Q: What is the target, and where does the binder sit?

A: It is a LysR family transcriptional regulator from Bacillales, possibly just one domain. A nanobody is modelled against a mostly helical patch with an adjoining loop. All structures and outcomes here come from computation, not from experiment.

Q: Here is the target: MEIKWLKTFIIAASYENFRQASEDLFLTQPAVSKHIQRLQQELGAELFKKKGKHIALTEAGRFFLPHAQKMVRAYEEGVGNFKLWKQGYNRKLTISES

And here is the starting nanobody: QVQLQESGGGLVQAGGSLRLSCAASGNIRSINLLGWYRQAPGKEREFVAAINIFDDTNYADSVKGRFTISRDNAKNTVYLQMNSLKPEDTAVYYCASLNRDYWGQGTQVTVSS

Predicted complex (target, then binder):
């Protein structure tokens, strides 16, 4: 499970359009499709279905979306909080000369 | 509905710096990607820079290394820091969404030689 696949899923769900998602993420459309395919393979379910010229979430996609959002938020918060802790730790080492 | 309001434009000498701001208000949850475009007199509007909700950025080649786009989520504001300005950067700068349904009214940047 890669965070970039989850980010792509969230953005694709937001636009319901892989082209607009690729533009948002600064990716090619094949890269967007590949991320979604990898995520679906890992979950064992289709997350999107075709709806005319657009896409729509399946029932599985609607179920997974809030979970994907929580996973990405937790990842970003964890990395962000670690960076802040590291900055504070480095300042303490510098001041104490330890 | 979403409103985008640019500010920070003005007159600056070549080599100088300006910071543009784009404040978003209204139903801002419908916006994932904000960007800057510019239009000089007699020219087509061109892309300058964009930033998404994950802070991924993209720049036009003509501004790479000189311009920096950033965002402040608490203020719903996107910034364009423009350094090493050239007379060729003179234009009206517009803040816009990805699908370009939402545009600001523009802010003038004039770089004198």
């Amino acid at each position: 499970m890669e965070i970039k696949w989850l980010k792509t899923f969230i953005i694709a769900a937001s636009y319901e359009n892989f082209r607009q998602a690729s533009e948002d993420l600064f990716l090619t459309q094949p890269a967007v499709s590949k991320h979604i395919q990898r995520l679906q393979q890992e979950l064992g379910a289709e997350l999107f279905k075709k709806k005319g010229k657009h896409i729509a979430l399946t029932e599985a996609g609607r179920f997974f979306l809030p979970h994907a959002q929580k996973m990405v938020r937790a990842y970003e918060e964890g990395v962000g909080n670690f960076k802040l802790w590291k900055q504070g730790y480095n300042r303490k080492l510098t001041i104490s000369e330890s | 509905q979403v409103q985008l309001q640019e500010s920070g434009g003005g007159l600056v000498q070549a080599g100088g710096s300006l910071r543009l701001s784009c404040a978003a208000s209204g139903n801002i949850r419908s916006i994932n990607l904000l960007g800057w475009y510019r239009q000089a007199p007699g020219k087509e509007r061109e892309f300058v820079a964009a930033i998404n909700i994950f802070d991924d950025t993209n720049y036009a080649d003509s501004v790479k290394g000189r311009f920096t786009i950033s965002r402040d989520n608490a203020k719903n504001t996107v910034y364009l820091q423009m350094n090493s300005l050239k007379p060729e950067d003179t234009a009206v700068y517009y803040c816009a969404s990805l699908n370009r349904d939402y545009w600001g009214q523009g802010t003038q940047v004039t770089v004198s030689s």

How do they meet?

A: With each chain numbered sequentially, the binder's CDR2 covers target Lys7, Ile11, Leu25, Val72 and the loop residue Phe26. CDR1 reaches target Ile11, Ser14, Tyr15, Asp24 and Phe26, while CDR3 lies against Tyr15, Gln20, Glu23 and Asp24. Each round makes replacements in the incumbent, the best binder so far, and is compared with it.

Q: What happens with Ala50Asn and Asn99Leu?

A: Predicted binding is greatly reduced. In the incumbent, Ala50 rests against target Phe26 and Asn99 grazes target Gln20. The variant cannot be placed reliably, so its contacts are unknown. A larger, polar residue may fit poorly beside Phe26, but either replacement could be responsible.

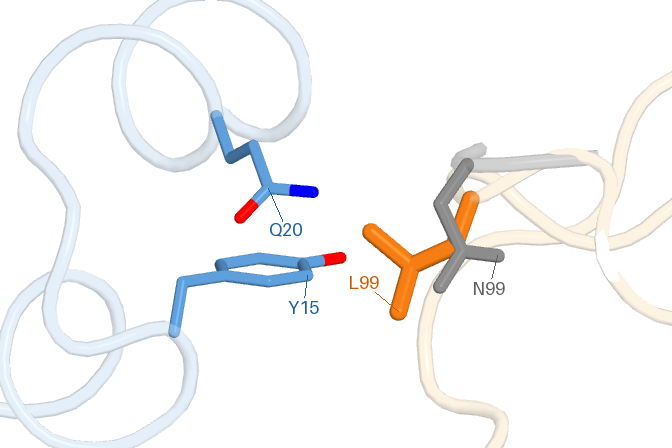
Asn99Leu near target Tyr15 and Gln20, overlaid on the incumbent's pose, with the old side chain gray, the new orange and target residues blue. Each close-up shows one of several predicted models, with close polar atoms joined by dashes; the text follows the consensus of the predictions, so the two can differ.

Q: What about Leu98Val alone?

A: Computed binding goes down sharply, with no dependable placement. Leu98, in CDR3, spans target Tyr15, Gln20, Glu23 and Asp24. Valine is also hydrophobic, but it is shorter and branches next to the backbone, so leucine's reach or shape probably matters.

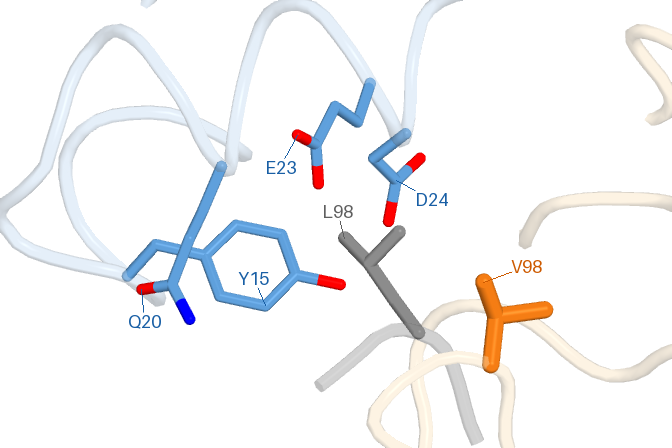
Leu98Val with target Tyr15, Gln20, Glu23 and Asp24.

Q: And Asp56Glu with Asn99Thr?

A: The pair is disfavored by the calculation. Glu56 leans on target Phe26 as the aspartate does, and Thr99, like the asparagine, only brushes target Gln20. These contacts do not explain the decline.

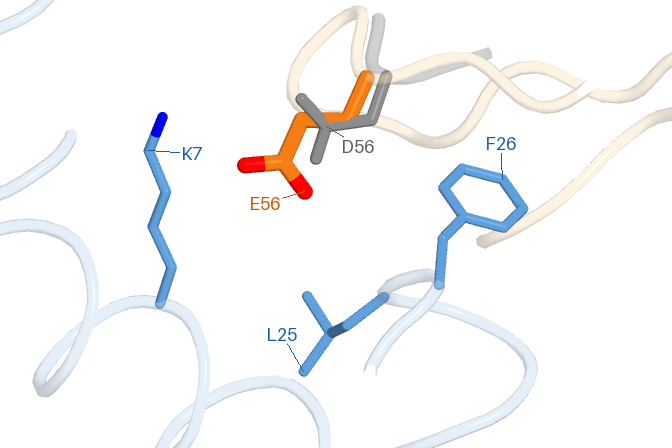
Asp56Glu with target Lys7, Leu25 and Phe26.

Q: How do Asn52Tyr and Thr57Val fare in CDR2?

A: Predicted binding is much reduced, and the binder's position becomes uncertain. Asn52 hydrogen-bonds to both the backbone and side chain of target Asp24, a geometry that bulky tyrosine is unlikely to reproduce. Thr57 only skims target Phe26, though its replacement may contribute.

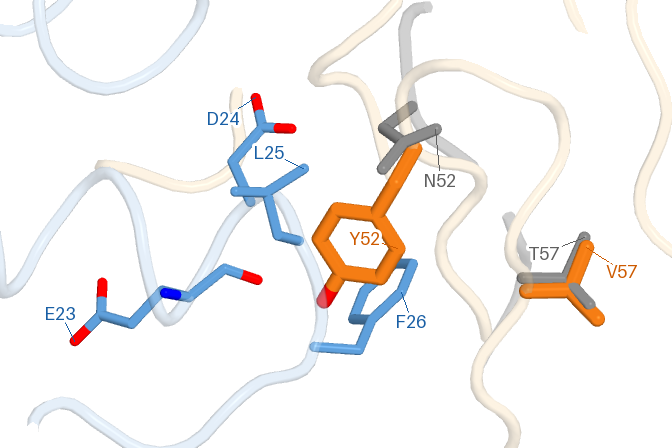
Asn52Tyr and Thr57Val overlaid on the incumbent's pose, near target Glu23, Asp24, Leu25 and Phe26.

Q: Suppose Asn32Val, Phe54Asn and Leu98Ile come together?

A: The calculation strongly disfavors them and finds no trustworthy arrangement. Valine cannot make Asn32's hydrogen bond to target Ser14. Asparagine lacks the ring that Phe54 sets among target Lys7, Ile11, Leu25 and Val72, and isoleucine reshapes position 98. Any of these could hurt.

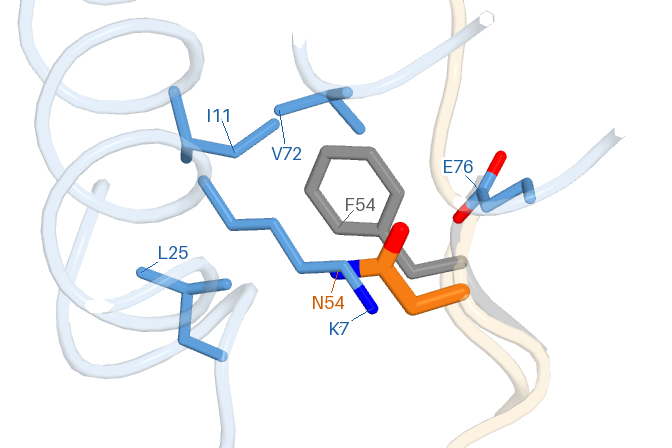
Phe54Asn overlaid on the incumbent's pose, among target Lys7, Ile11, Leu25, Val72 and Glu76.

Q: What if Asp56Glu is paired with Asn58Lys?

A: Predicted binding is essentially unchanged. Both binder positions stay against target Phe26, and Glu56 adds a salt bridge to target Lys7. That brings no net gain, perhaps because surface charges already interact well with water. The starting design remains the incumbent.

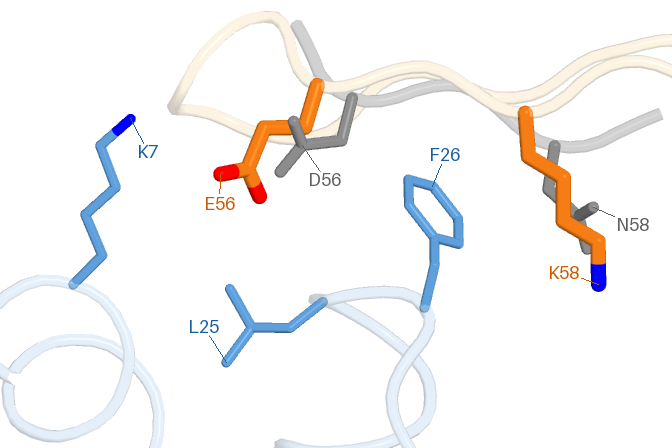
Asp56Glu and Asn58Lys with target Lys7, Leu25 and Phe26.

Q: What does Ile53Phe do?

A: Computed binding goes down steeply. Ile53 nestles against target Ile11, whereas the variant has no reliable placement. Both side chains are hydrophobic, so the likely difficulty is fitting a broad, rigid ring into isoleucine's space.

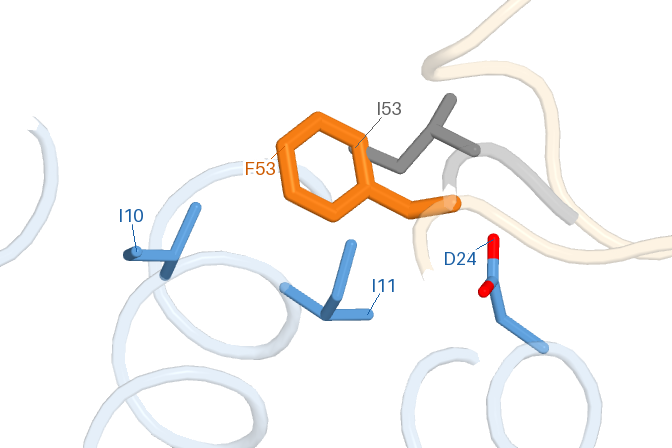
Ile53Phe overlaid on the incumbent's pose, near target Ile10, Ile11 and Asp24.

Q: And Leu33Thr, Phe54Glu and Asn99Tyr?

A: They are heavily disfavored by the calculation, leaving the complex uncertain. Leu33 touches target Asp24 and Phe26, and Asn99 is at the fringe. Putting a charge in Phe54's largely nonpolar surroundings is a plausible cause, but this round does not isolate it.

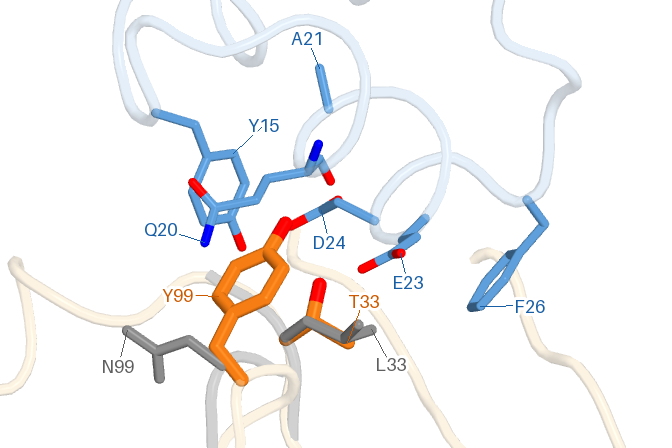
Asn99Tyr and Leu33Thr overlaid on the incumbent's pose, with target Tyr15, Gln20, Ala21, Glu23, Asp24 and Phe26.

Q: How about Asn32Ser by itself?

A: Predicted binding is greatly reduced, and no convincing placement emerges. Asn32, in CDR1, fits against target Ile11 and Tyr15 while hydrogen-bonding to Ser14. Serine can hydrogen-bond too, but is probably too short to do both jobs.

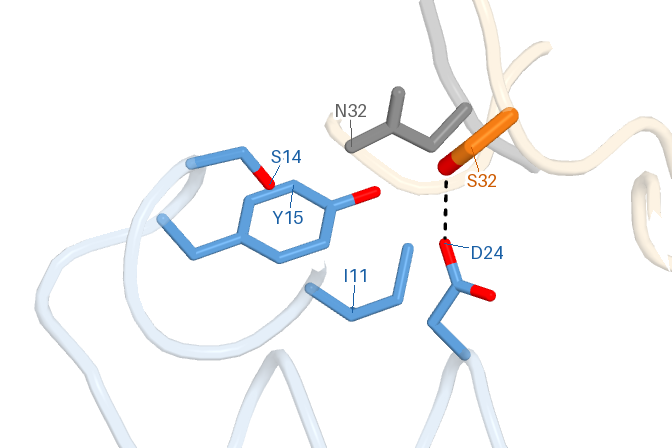
Asn32Ser with target Ile11, Ser14, Tyr15 and Asp24.

Q: What comes of Ile51Val, Asp56Leu and Asn99Gln?

A: Computed binding goes up, and all three enter the incumbent. Leu56 keeps target Phe26 and adds Leu25, nonpolar neighbors that should suit leucine. Gln99, longer than asparagine, reaches target Tyr15 and hydrogen-bonds to Glu23. Position 51 has no persistent target contact either way. Meanwhile, binder Phe54 loses target Leu25, and binder Leu98 loses Tyr15. No single replacement can take the credit.

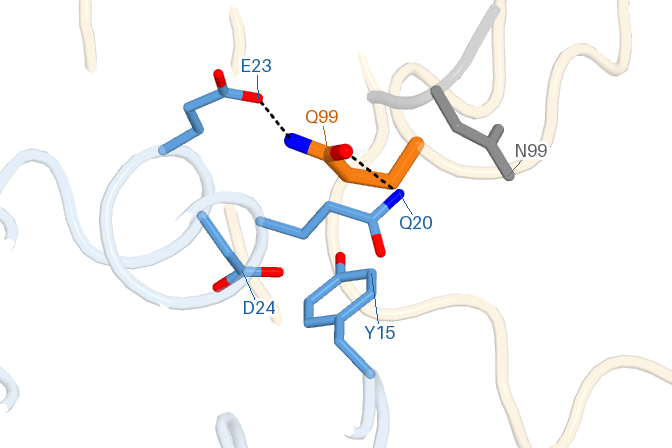
Asn99Gln with target Tyr15, Gln20, Glu23 and Asp24.

Q: What about Ser30Asn, Asn52Leu and Thr57Asp?

A: The calculation disfavors them by a wide margin and cannot position the binder with confidence. Ser30 and Thr57 have little or no target contact. Leucine's side chain cannot make Asn52's hydrogen bonds to target Asp24, making it the natural suspect, though an unproven one.

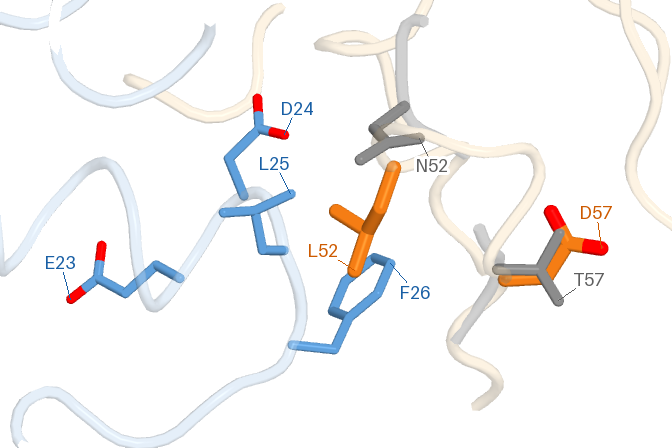
Asn52Leu and Thr57Asp overlaid on the incumbent's pose, near target Glu23, Asp24, Leu25 and Phe26.

Q: And Leu33His alone?

A: Predicted binding is improved, so His33 is carried forward. It retains leucine's contacts with target Asp24 and Phe26 and hydrogen-bonds to the Asp24 backbone, a bond binder Asn52 gives up. Binder Leu98 gains contact with target Tyr15, Glu23 and Asp24, while binder Gln99 leaves Tyr15. The benefit may come from this resettling as much as from the new bond.

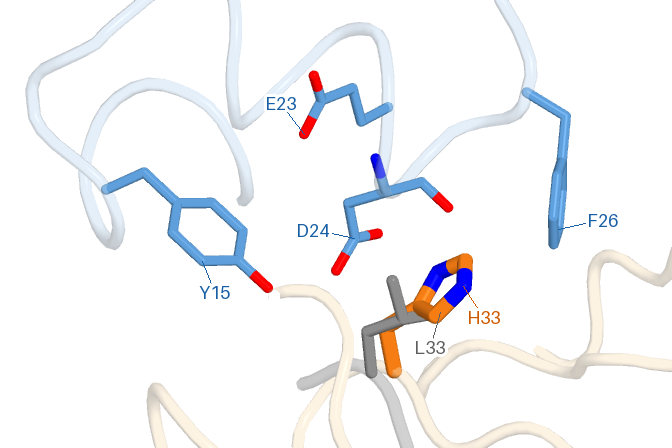
Leu33His with target Tyr15, Glu23, Asp24 and Phe26.

Q: How do Arg29His and Phe54Trp compare?

A: Computed binding goes down a long way. Trp54 keeps phenylalanine's target neighbors, Lys7, Ile10, Ile11 and Val72, and adds Leu25 and Glu76. Binder Gln99 also gains a hydrogen bond to target Gln20. However, Arg29's backbone hydrogen bond to target Tyr15 disappears, with His33's fellow CDR1 residue His29 touching target Ser14 instead. That loss or crowding by tryptophan might outweigh the added contacts.

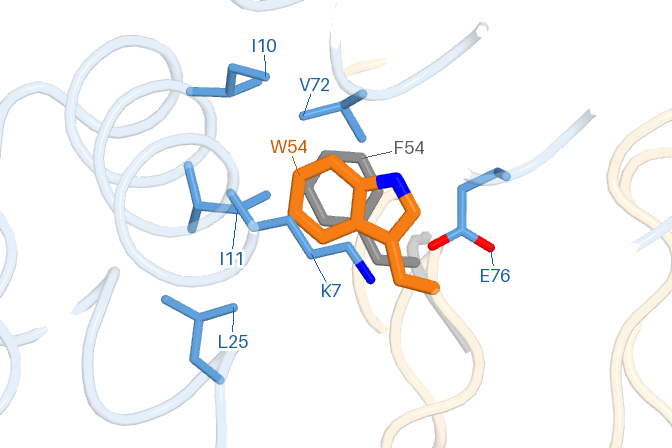
Phe54Trp among target Lys7, Ile10, Ile11, Leu25, Val72 and Glu76.

Q: What about Thr57Gln, Asn58Phe and Leu98Val?

A: Predicted binding is sharply reduced, with no credible placement. Thr57 and Asn58 border target Phe26, while Leu98 meets target Tyr15, Glu23 and Asp24. Given its earlier solo result, Leu98Val could account for this, so little is learned about the other two.

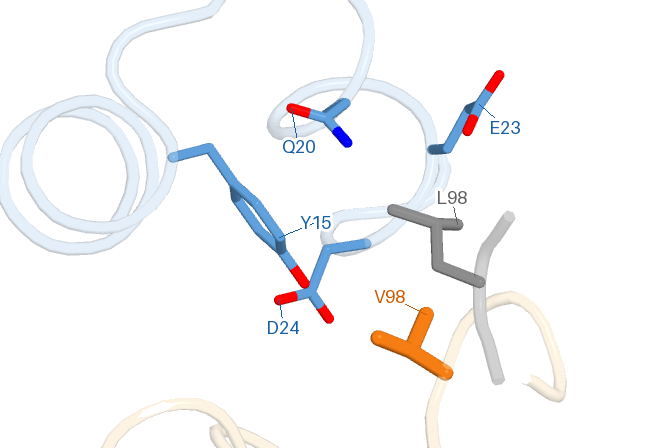
Leu98Val beside target Tyr15, Gln20, Glu23 and Asp24.

Q: And Leu98Val with Gln99Asn?

A: This pair is strongly disfavored by the calculation, and its contacts cannot be trusted. Both CDR3 side chains get shorter, which may compromise Leu98's fit and Gln99's hydrogen bond to target Glu23.

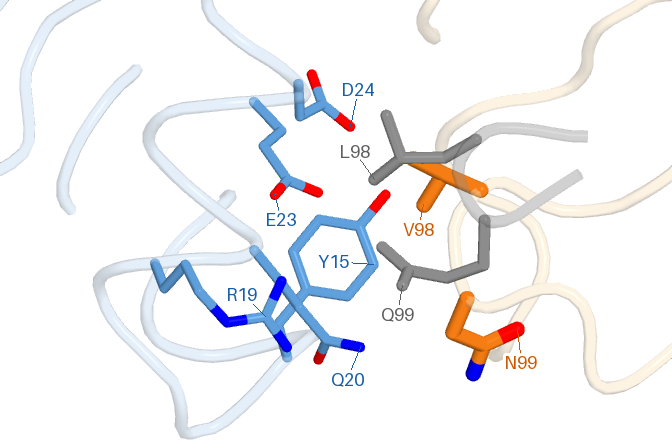
Leu98Val and Gln99Asn with target Tyr15, Arg19, Gln20, Glu23 and Asp24.

Q: What happens with Ala50Pro, Phe54Tyr and Leu98Ile?

A: Computed binding goes down heavily, leaving the binder's placement in doubt. Proline may distort the backbone where Ala50 meets target Phe26, tyrosine brings a hydroxyl into Phe54's mostly nonpolar patch, and isoleucine shares valine's branching next to the backbone. Their effects cannot be separated.

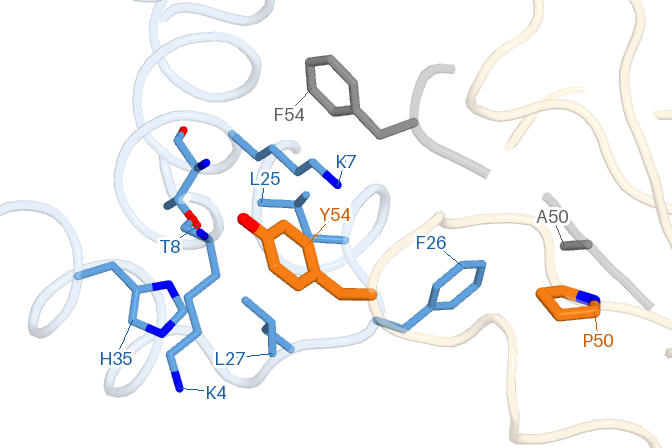
Phe54Tyr and Ala50Pro overlaid on the incumbent's pose, with target Lys4, Lys7, Thr8, Leu25, Phe26, Leu27 and His35.

Q: How about His33Ala with Asn58Lys?

A: Predicted binding is improved, and both join the incumbent. Ala33 touches only target Asp24, giving up histidine's hydrogen bond and its contact with Phe26. Lys58 lies against target Phe26, as asparagine does. Binder Asn32 gains contact with target Tyr15 and Asp24, including a hydrogen bond to Tyr15. Binder Asn52 loses its bond to the Asp24 side chain, and binder Leu98 leaves Tyr15 and Glu23. Alanine may give its neighbors room to settle, but lysine could also contribute.

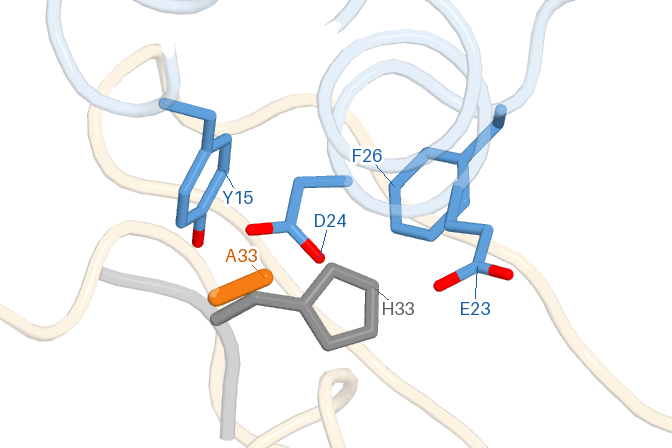
His33Ala with target Tyr15, Glu23, Asp24 and Phe26.

Q: And Asn32Leu with Gln99Arg?

A: Computed binding goes down markedly. Leu32 still touches target Ile11 and Tyr15, but loses Asp24 and the hydrogen bonds to Ser14 and Tyr15. In the incumbent, Gln99 hydrogen-bonds to target Gln20, Glu23 and Asp24, whereas Arg99 merely rests against Tyr15. Well-placed amides appear to matter more here than a positive charge near acidic residues.

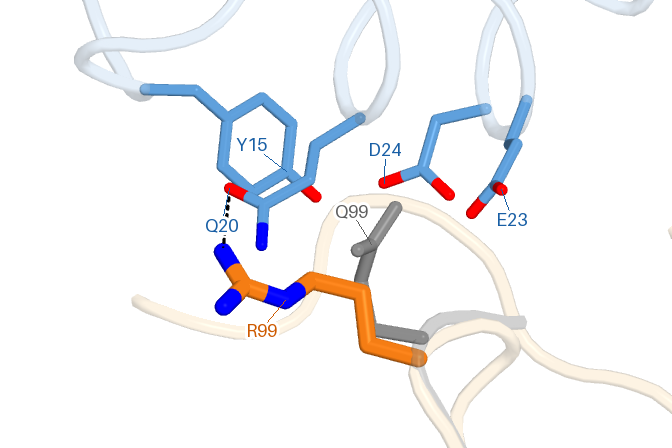
Gln99Arg with target Tyr15, Gln20, Glu23 and Asp24.

Q: Which design comes out best overall?

A: The one carrying Leu33Ala, Ile51Val, Asp56Leu, Asn58Lys and Asn99Gln. Its predicted binding is greatly improved over the start, and its interface is modelled with confidence.

Its sequence is: QVQLQESGGGLVQAGGSLRLSCAASGNIRSINALGWYRQAPGKEREFVAAVNIFDLTKYADSVKGRFTISRDNAKNTVYLQMNSLKPEDTAVYYCASLQRDYWGQGTQVTVSS

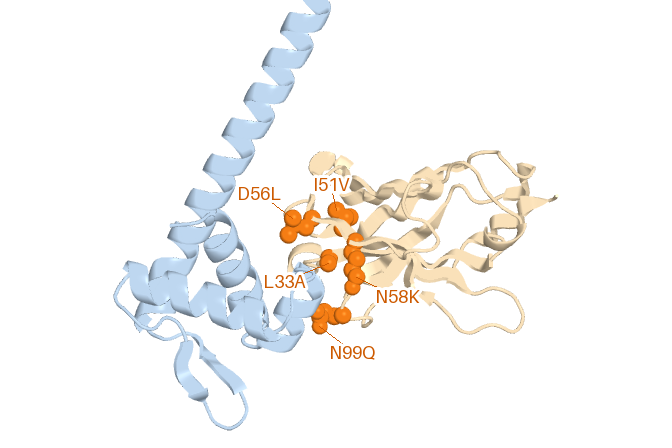
The whole final complex, with the target pale blue, the binder pale orange and side chains that differ from the start as orange spheres.

Q: So what does this target want from a binder?

A: The predictions favor closely fitting nonpolar side chains beside well-placed amides. Binder Ile53 and Phe54 cover the patch around target Ile11, with Phe54 extending to Lys7, Ile10 and Val72. Binder Ala50, Leu56, Lys58 and Leu98 surround target Phe26. On the polar side, binder Asn32 hydrogen-bonds to target Ser14 and Tyr15, binder Asn52 to the Asp24 backbone, and binder Gln99 to Gln20, Glu23 and Asp24. Position 33 is more flexible, accepting histidine or, alongside Lys58, alanine.

The clearest things to avoid are serine at binder position 32, phenylalanine at 53 and valine at 98, each strongly disfavored on its own. Replacing Ala50, Asn52, Phe54 or Gln99 also looks risky, though that evidence comes only from combinations. An extra salt bridge or a larger ring does not by itself promise better predicted binding.